A nanobody against a Dyadobacter plasmid stabilization protein

Our target is a plasmid stabilization protein from an unclassified Dyadobacter, or possibly one domain of it: MVVLFVNRFRKDLKSVPQNVRKKVFDVIQKLEAAESLEKSGLDCRKMEGQKSHEHYYRIRIGDWRIGVEYIHPDVTLLRVLSRGEIYKSFP

Our starting binder is this nanobody: EVQLVESGGGVVQPGGSLRLSCVASRIISSDNIMAWYRQTPGNQRDWLATIMPDGSTYYADSVKGRFTVSRDNAKNTVYLQMNSLRPEDTALYYCRDFNNNYWGQGTLVTVSS

This is the structural model for those sequences.
Amino acid sequence: MVVLFVNRFRKDLKSVPQNVRKKVFDVIQKLEAAESLEKSGLDCRKMEGQKSHEHYYRIRIGDWRIGVEYIHPDVTLLRVLSRGEIYKSFP
Amino acid sequence: EVQLVESGGGVVQPGGSLRLSCVASRIISSDNIMAWYRQTPGNQRDWLATIMPDGSTYYADSVKGRFTVSRDNAKNTVYLQMNSLRPEDTALYYCRDFNNNYWGQGTLVTVSS
């Protein structure tokens, strides 16, 4: 798949622990190798309470979450936030 | 359009060192995230190292402590310093610009006695 970054995601990376930043690059490798988000082997779920045109998902990395927009074959990395924070701030 | 050209590959003995370079055809934005990957025949590209715009660096466990990524924005160049090379490091090495999804053509590293 095609993996894209936004500026907010790059800023979020500065606020996460070093081991989480490393895991983000491991996740990117898996996403690019996969045919779809569902086939990536990642712990991903669609965000609740969305409108029909919204395509927001989160990928779990321990106590952290990557917030993404998924419109096949594009995965756009929007946020990386703590578990509690992502449900308050994402989308 | 940016073209990325890797160089510095070659044949080296186990325990040896090489420095790879990745030169961009035009100025890379200071906001670009740059990375190094490698690939063996029949396998997917493996992530090795990333350098962030702020200069922070991240490494795969397989190369941490042996490889160092750096950048020189004045020269539009990203480097991979490879030390303590092993036969399993034999691969085609690529640099990548994440912001524009650009890849180089690769430079071959062979670690052989």
């Amino acid at each position: 798949m095609v993996v894209l970054f936004v500026n907010r995601f790059r800023k979020d990376l500065k606020s996460v622990p070093q081991n989480v930043r490393k895991k983000v690059f491991d996740v990117i490798q898996k996403l690019e190798a996969a045919e779809s988000l569902e086939k990536s082997g990642l712990d991903c779920r669609k965000m609740e309470g969305q409108k029909s045109h919204e395509h927001y998902y989160r990928i779990r990395i321990g106590d952290w979450r990557i917030g993404v927009e998924y419109i096949h074959p594009d995965v756009t990395l929007l946020r990386v936030l703590s578990r509690g924070e992502i449900y308050k701030s994402f989308p | 359009e940016v073209q990325l050209v890797e160089s510095g590959g070659g044949v080296v003995q186990p325990g040896g060192s090489l420095r790879l370079s990745c030169v961009a055809s035009r100025i890379i934005s200071s906001d670009n995230i740059m990375a190094w990957y490698r690939q063996t025949p029949g396998n997917q590209r493996d992530w090795l190292a990333t350098i962030m715009p702020d200069g922070s660096t991240y490494y795969a466990d397989s190369v941490k402590g042996r490889f160092t990524v750096s950048r020189d924005n004045a020269k539009n160049t990203v480097y991979l310093q490879m030390n303590s090379l092993r036969p399993e490091d034999t691969a085609l090495y690529y640099c990548r610009d994440f912001n524009n999804n650009y890849w180089g053509q690769g430079t071959l590293v062979t670690v052989s006695s």

The site combines strand residues V3, L4 and F5 with a helical stretch from R10 to A33. It offers hydrophobic side chains such as F5, L13, F25 and I28, along with positive charges such as R10, K14, R21 and K22. All the structures are computed, and each statement about binding comes from a prediction for the interface rather than a measurement. Numbering runs sequentially along each chain, with no antibody scheme. Replacements are always in the nanobody, and each candidate is compared with the parent, the best design so far.

We begin with Y59→F in CDR2, where the tyrosine only grazes target K22. Predicted binding is stronger, and this becomes the parent. The phenylalanine, lacking the hydroxyl, still just grazes K22, while binder D31 gains a salt bridge to target K14. Any benefit seems to be indirect.

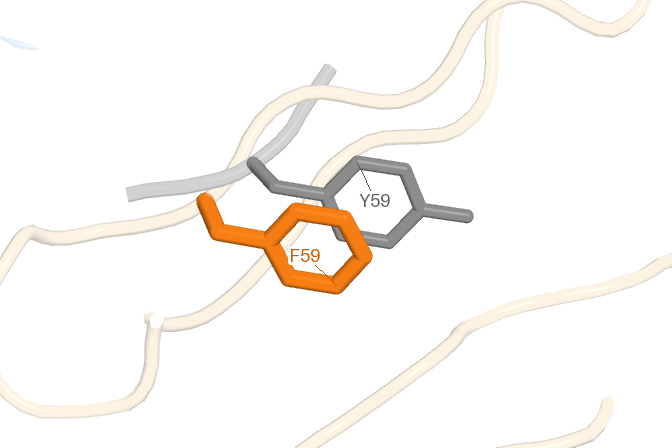
Y59→F, with no target residue near enough to draw; close-ups show old side chains in gray, new ones in orange and target residues in blue. Only one of the repeated predictions is pictured each time, with dashes for its possible hydrogen bonds; a bond that most other predictions lack is treated as absent in the text.

Next come Y58→L in CDR2 and N100→Y in CDR3. Y58 lies against target Q18, R21, K22 and F25 and hydrogen-bonds to R21, while N100 has no lasting contact. The modelled interaction gets stronger, so both are carried forward. Leucine keeps the packing without the hydrogen bond, Y100 stays unengaged, and the backbone of binder T57 bonds to target Q18. A smaller side chain may sit more comfortably at 58, though the pair shares the credit.

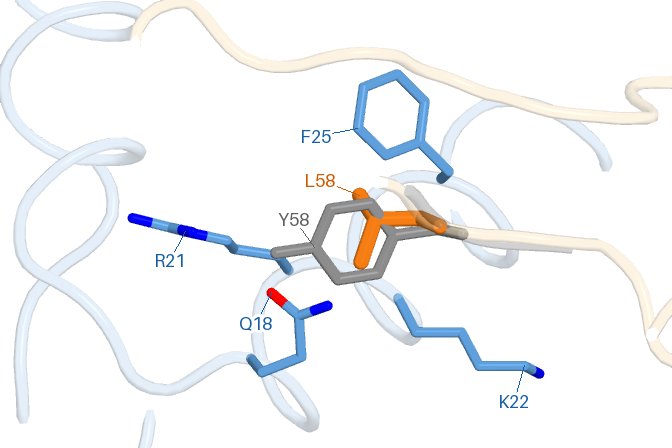
Y58→L beside target Q18, R21, K22 and F25.

Now take N99→D, at a CDR3 residue resting on target R10. Predicted binding is essentially unchanged, and the parent stays. Aspartate adds a salt bridge to R10, but binder I33 loses its contact with that arginine, so the changes may cancel.

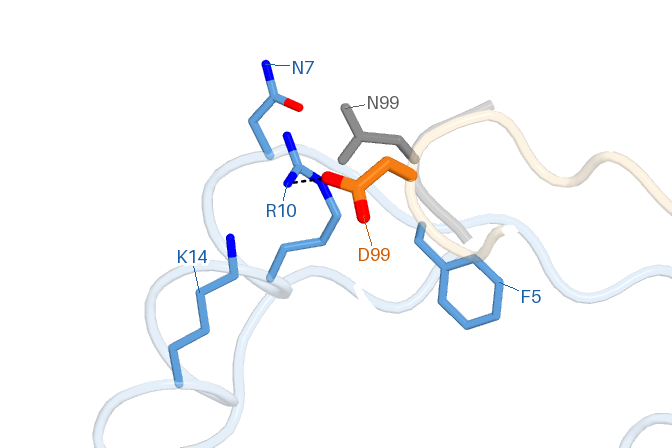
N99→D near target F5, N7, R10 and K14.

This candidate combines D31→Y and F98→R. In CDR1, D31 has a backbone hydrogen bond to target R10 and a salt bridge to K14; in CDR3, F98 presses against target F5 and F25. The modelled interaction gets much weaker, and we drop the pair. No reliable pose emerges. Losing an acid near lysine and putting a charge into an aromatic patch could each be costly.

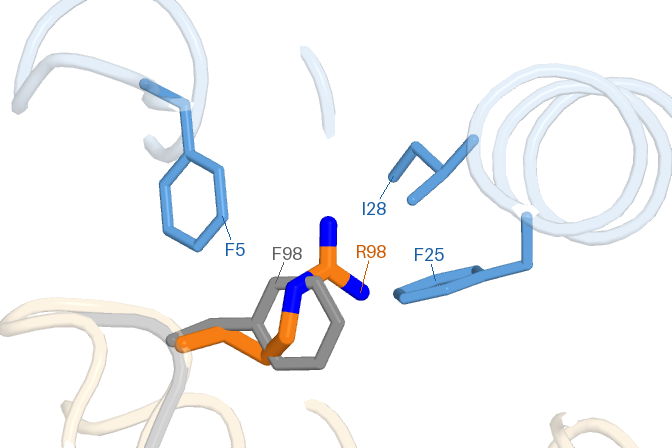
F98→R, laid onto the earlier design's pose, with target F5, F25 and I28.

In CDR1 we try N32→D and I33→M. N32 has no regular partner, and I33 leans on target R10. This gives weaker predicted binding, so neither is kept. D32 finds no partner either, and methionine reaches target R10, L13 and F25, while binder M52 loses target R21. The longer side chain may disturb nearby packing, but the added charge could also matter.

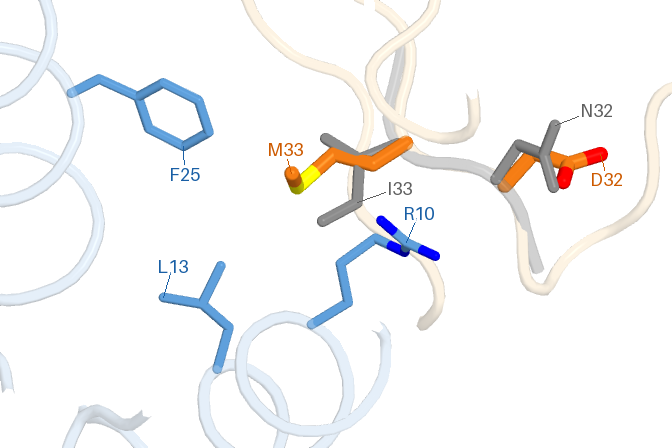
I33→M and N32→D, with target R10, L13 and F25.

Over in CDR2 are T50→S and D54→N. T50 touches target F25, and D54 forms a salt bridge with target R21. Predicted binding is far weaker, and the parent stands. The model cannot place this candidate with confidence. Though conservative, these replacements remove a methyl group and a negative charge, either of which may help seat the loop.

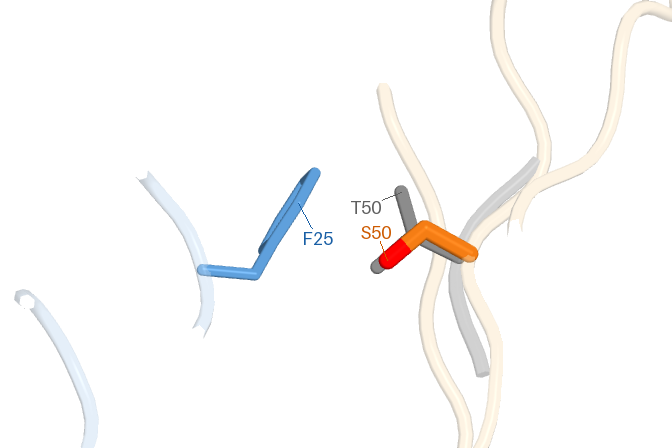
T50→S beside target F25.

Consider F59→L with N99→H. F59 brushes target K22, and N99 sits against target R10. The modelled interaction weakens, and we set both aside. L59 makes a backbone hydrogen bond to K22, but H99 hardly reaches R10, and binder D54 loses its salt bridge to target R21. Those losses plausibly outweigh the new bond.

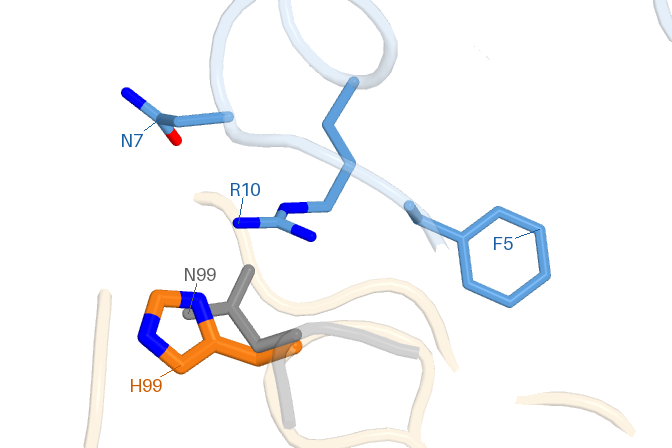
N99→H near target F5, N7 and R10.

Then we pair L58→Y with F98→Y. L58 contacts target Q18, R21, K22 and F25, while F98 contacts F5 and F25. Predicted binding holds about level, leaving the parent in place. Y58 keeps all but Q18, Y98 keeps both aromatic partners, and binder Y37 and R96 gain hydrogen bonds to target E32 and the V3 backbone. The retained ring at 98 probably preserves its packing, although opposing effects could be hidden.

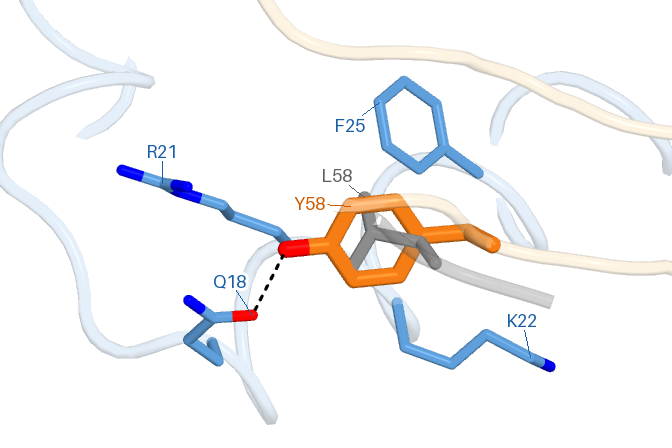
L58→Y beside target Q18, R21, K22 and F25.

The next CDR2 replacements are P53→Q and T57→Q. P53 rests on target K14, and the T57 backbone bonds to target Q18. The modelled interaction strengthens, giving us a new parent. Q53 retains K14 and hydrogen-bonds to the backbone of target R10, while Q57 merely skims Q18. Binder M52 gains contact with target F25, and L58 leaves Q18. Glutamine can donate a hydrogen bond where proline cannot, a plausible explanation, though neither replacement is tested alone.

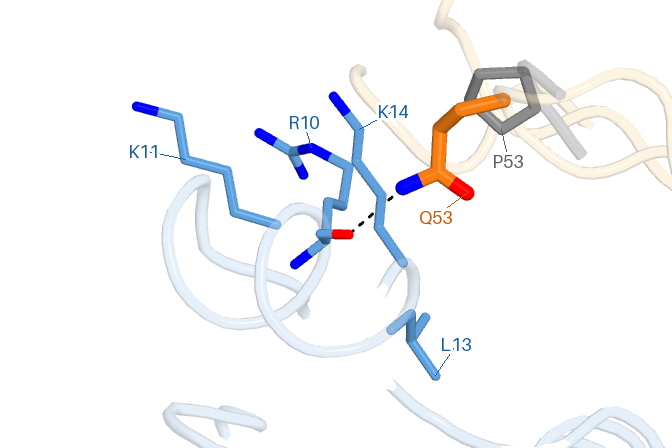
P53→Q with target R10, K11, L13 and K14.

On this parent we make L58→F and, in CDR3, N101→R. L58 now lies against target R21 and F25, and N101 just brushes target V3 and L4. Predicted binding comes out weaker, so we keep neither. F58 adds target Q18 and K22, and R101 contacts target V2 and L4 and forms a salt bridge with D74. Binder N99, however, loses target R10. The larger side chains may shift the nanobody's seating.

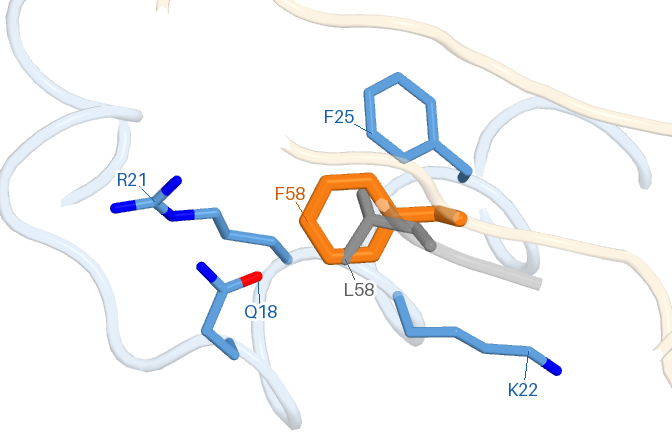
L58→F beside target Q18, R21, K22 and F25.

Here is L58→Y alone, replacing the leucine that contacts target R21 and F25. The modelled interaction becomes far weaker, and leucine stays. Tyrosine adds packing with target Q18 and K22 and hydrogen bonds to Q18 and R21. Elsewhere, binder W47 loses target K22, Q53 loses its bond to R10, and F98 loses I28. Since tyrosine was tolerated alongside Y98 earlier, its cost seems to depend on context, perhaps on the loop now carrying Q53 and Q57.

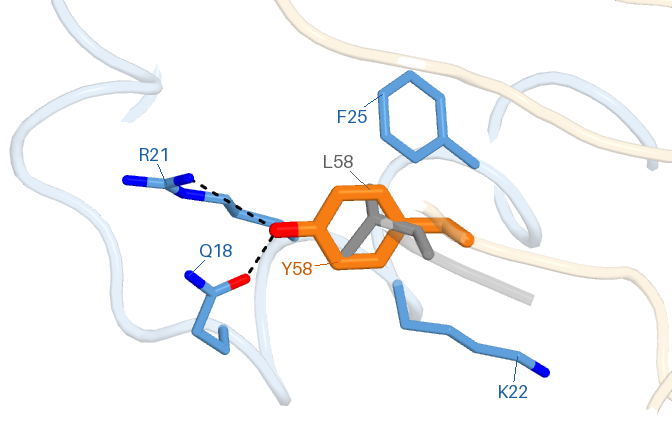
L58→Y among target Q18, R21, K22 and F25.

We turn to T50→D and D54→H, at the residues meeting target F25 and R21 respectively. Predicted binding falls sharply, and both are discarded. There is no dependable pose to inspect. A carboxylate likely suits the face of F25 poorly, and histidine cannot supply the negative charge that paired with R21.

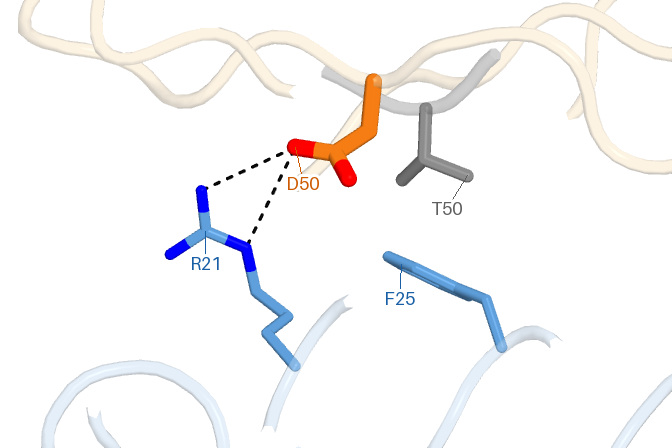
T50→D with target R21 and F25.

Another candidate joins I33→V to L58→Y. Both old residues touch target F25, with I33 also on R10 and L58 on R21. Predicted binding is much weaker, and the parent remains. Valine keeps only F25. Y58 again spreads across the helix and bonds to R21, and binder Q53 again loses its bond to R10. Tyrosine alone produces a large drop, so we cannot tell what valine costs.

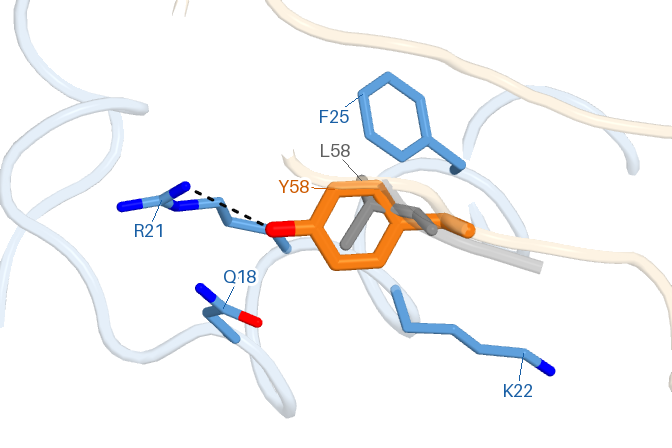
L58→Y against target Q18, R21, K22 and F25.

With D54→Q, we change only the aspartate that pairs with target R21. The modelled interaction gets weaker, so we retain aspartate. Glutamine loses the salt bridge and just grazes target K14, while binder Q57 and L58 pick up target Q18. This is our most direct evidence that the charge at 54 matters.

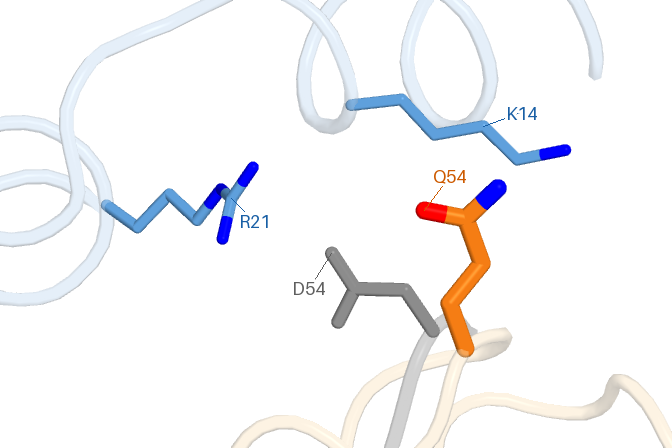
D54→Q with target K14 and R21.

Now comes T50→L with D54→G, again starting from contacts with target F25 and R21. The result is weaker predicted binding, and we pass on both. Leucine still meets F25, glycine has no steady partner, and binder D46 and W47 gain hydrogen bonds to target Q29 and D26. The missing salt bridge could account for the decline, leaving leucine's own effect unresolved.

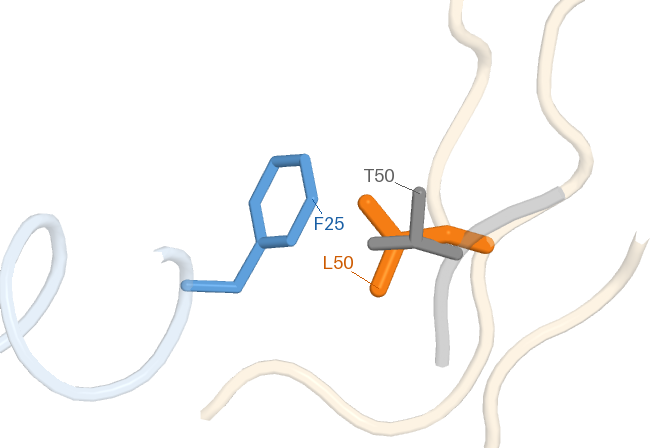
T50→L beside target F25.

I33→L changes the branching of a side chain that touches target R10 and F25. Predicted binding weakens, and isoleucine stays. Leucine keeps R10 but loses F25, and gains elsewhere, including a salt bridge from binder D31 to target K14, do not compensate. Shape appears to matter here, since the two residues are the same size.

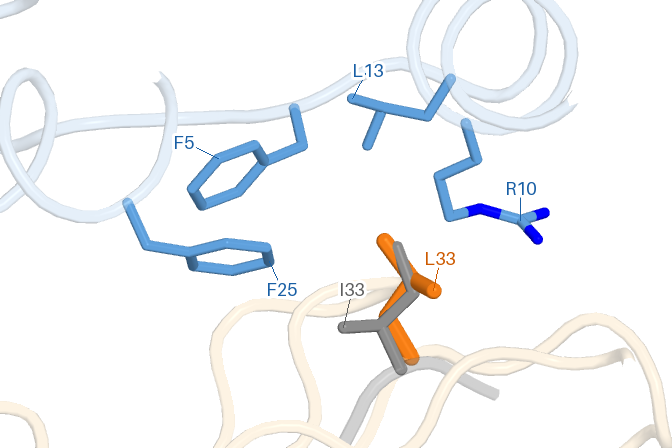
I33→L with target F5, R10, L13 and F25.

In CDR3 we try F98→I and N101→Q. F98 contacts target F5, F25 and I28, while N101 skims target V3 and L4. The modelled interaction is weaker, so the parent is unchanged. I98 loses I28, whereas Q101 bonds to the V3 backbone and rests on L4. Isoleucine may fill the patch less well than a ring, though we cannot separate the replacements.

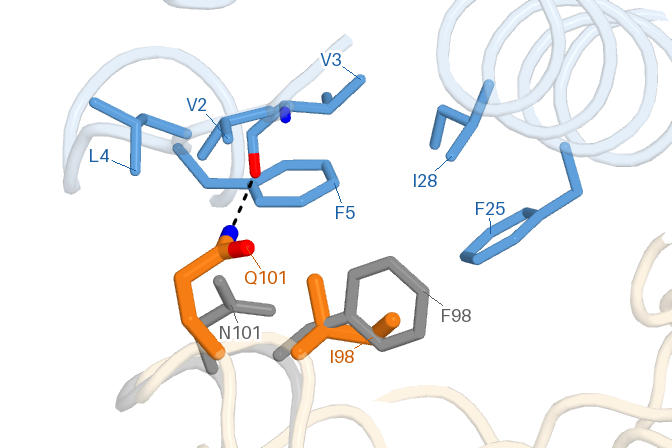
F98→I and N101→Q with target V2, V3, L4, F5, F25 and I28.

The best design overall therefore carries P53→Q, T57→Q, Y58→L, Y59→F and N100→Y: EVQLVESGGGVVQPGGSLRLSCVASRIISSDNIMAWYRQTPGNQRDWLATIMQDGSQLFADSVKGRFTVSRDNAKNTVYLQMNSLRPEDTALYYCRDFNYNYWGQGTLVTVSS

Its predicted binding is far stronger than the starting nanobody's, with moderate confidence in the modelled interface.

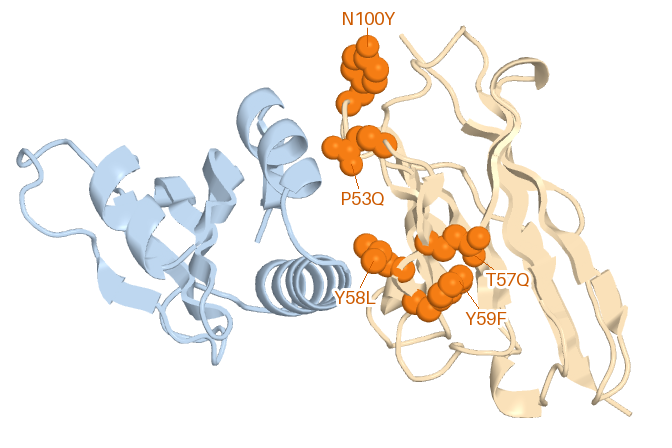
The final complex, with the target pale blue, the binder pale orange and side chains that differ from the start as orange spheres.

So what does this target want? The predictions favor close, largely hydrophobic packing around target F25, supplied by binder I33, W47, T50, M52, L58 and F98. They prefer isoleucine at 33, leucine at 58 and, more tentatively, threonine at 50 and an aromatic ring at 98 that also meets target F5 and I28.

Around that center they favor complementary polar groups, most clearly binder D54 opposite target R21. The model also pairs binder D61 with target K22, R96 with E32, and S56 with Q18 and R21, though these binder positions go untested. Glutamine at 53 reaches the backbone of target R10, and asparagine or aspartate serves at 99.

The predictions argue against removing the acid at 54, putting an aromatic ring at 58 in the final loop and, on evidence from paired replacements only, placing charges against F25. Extra contacts at one position are a poor guide when established ones are lost elsewhere.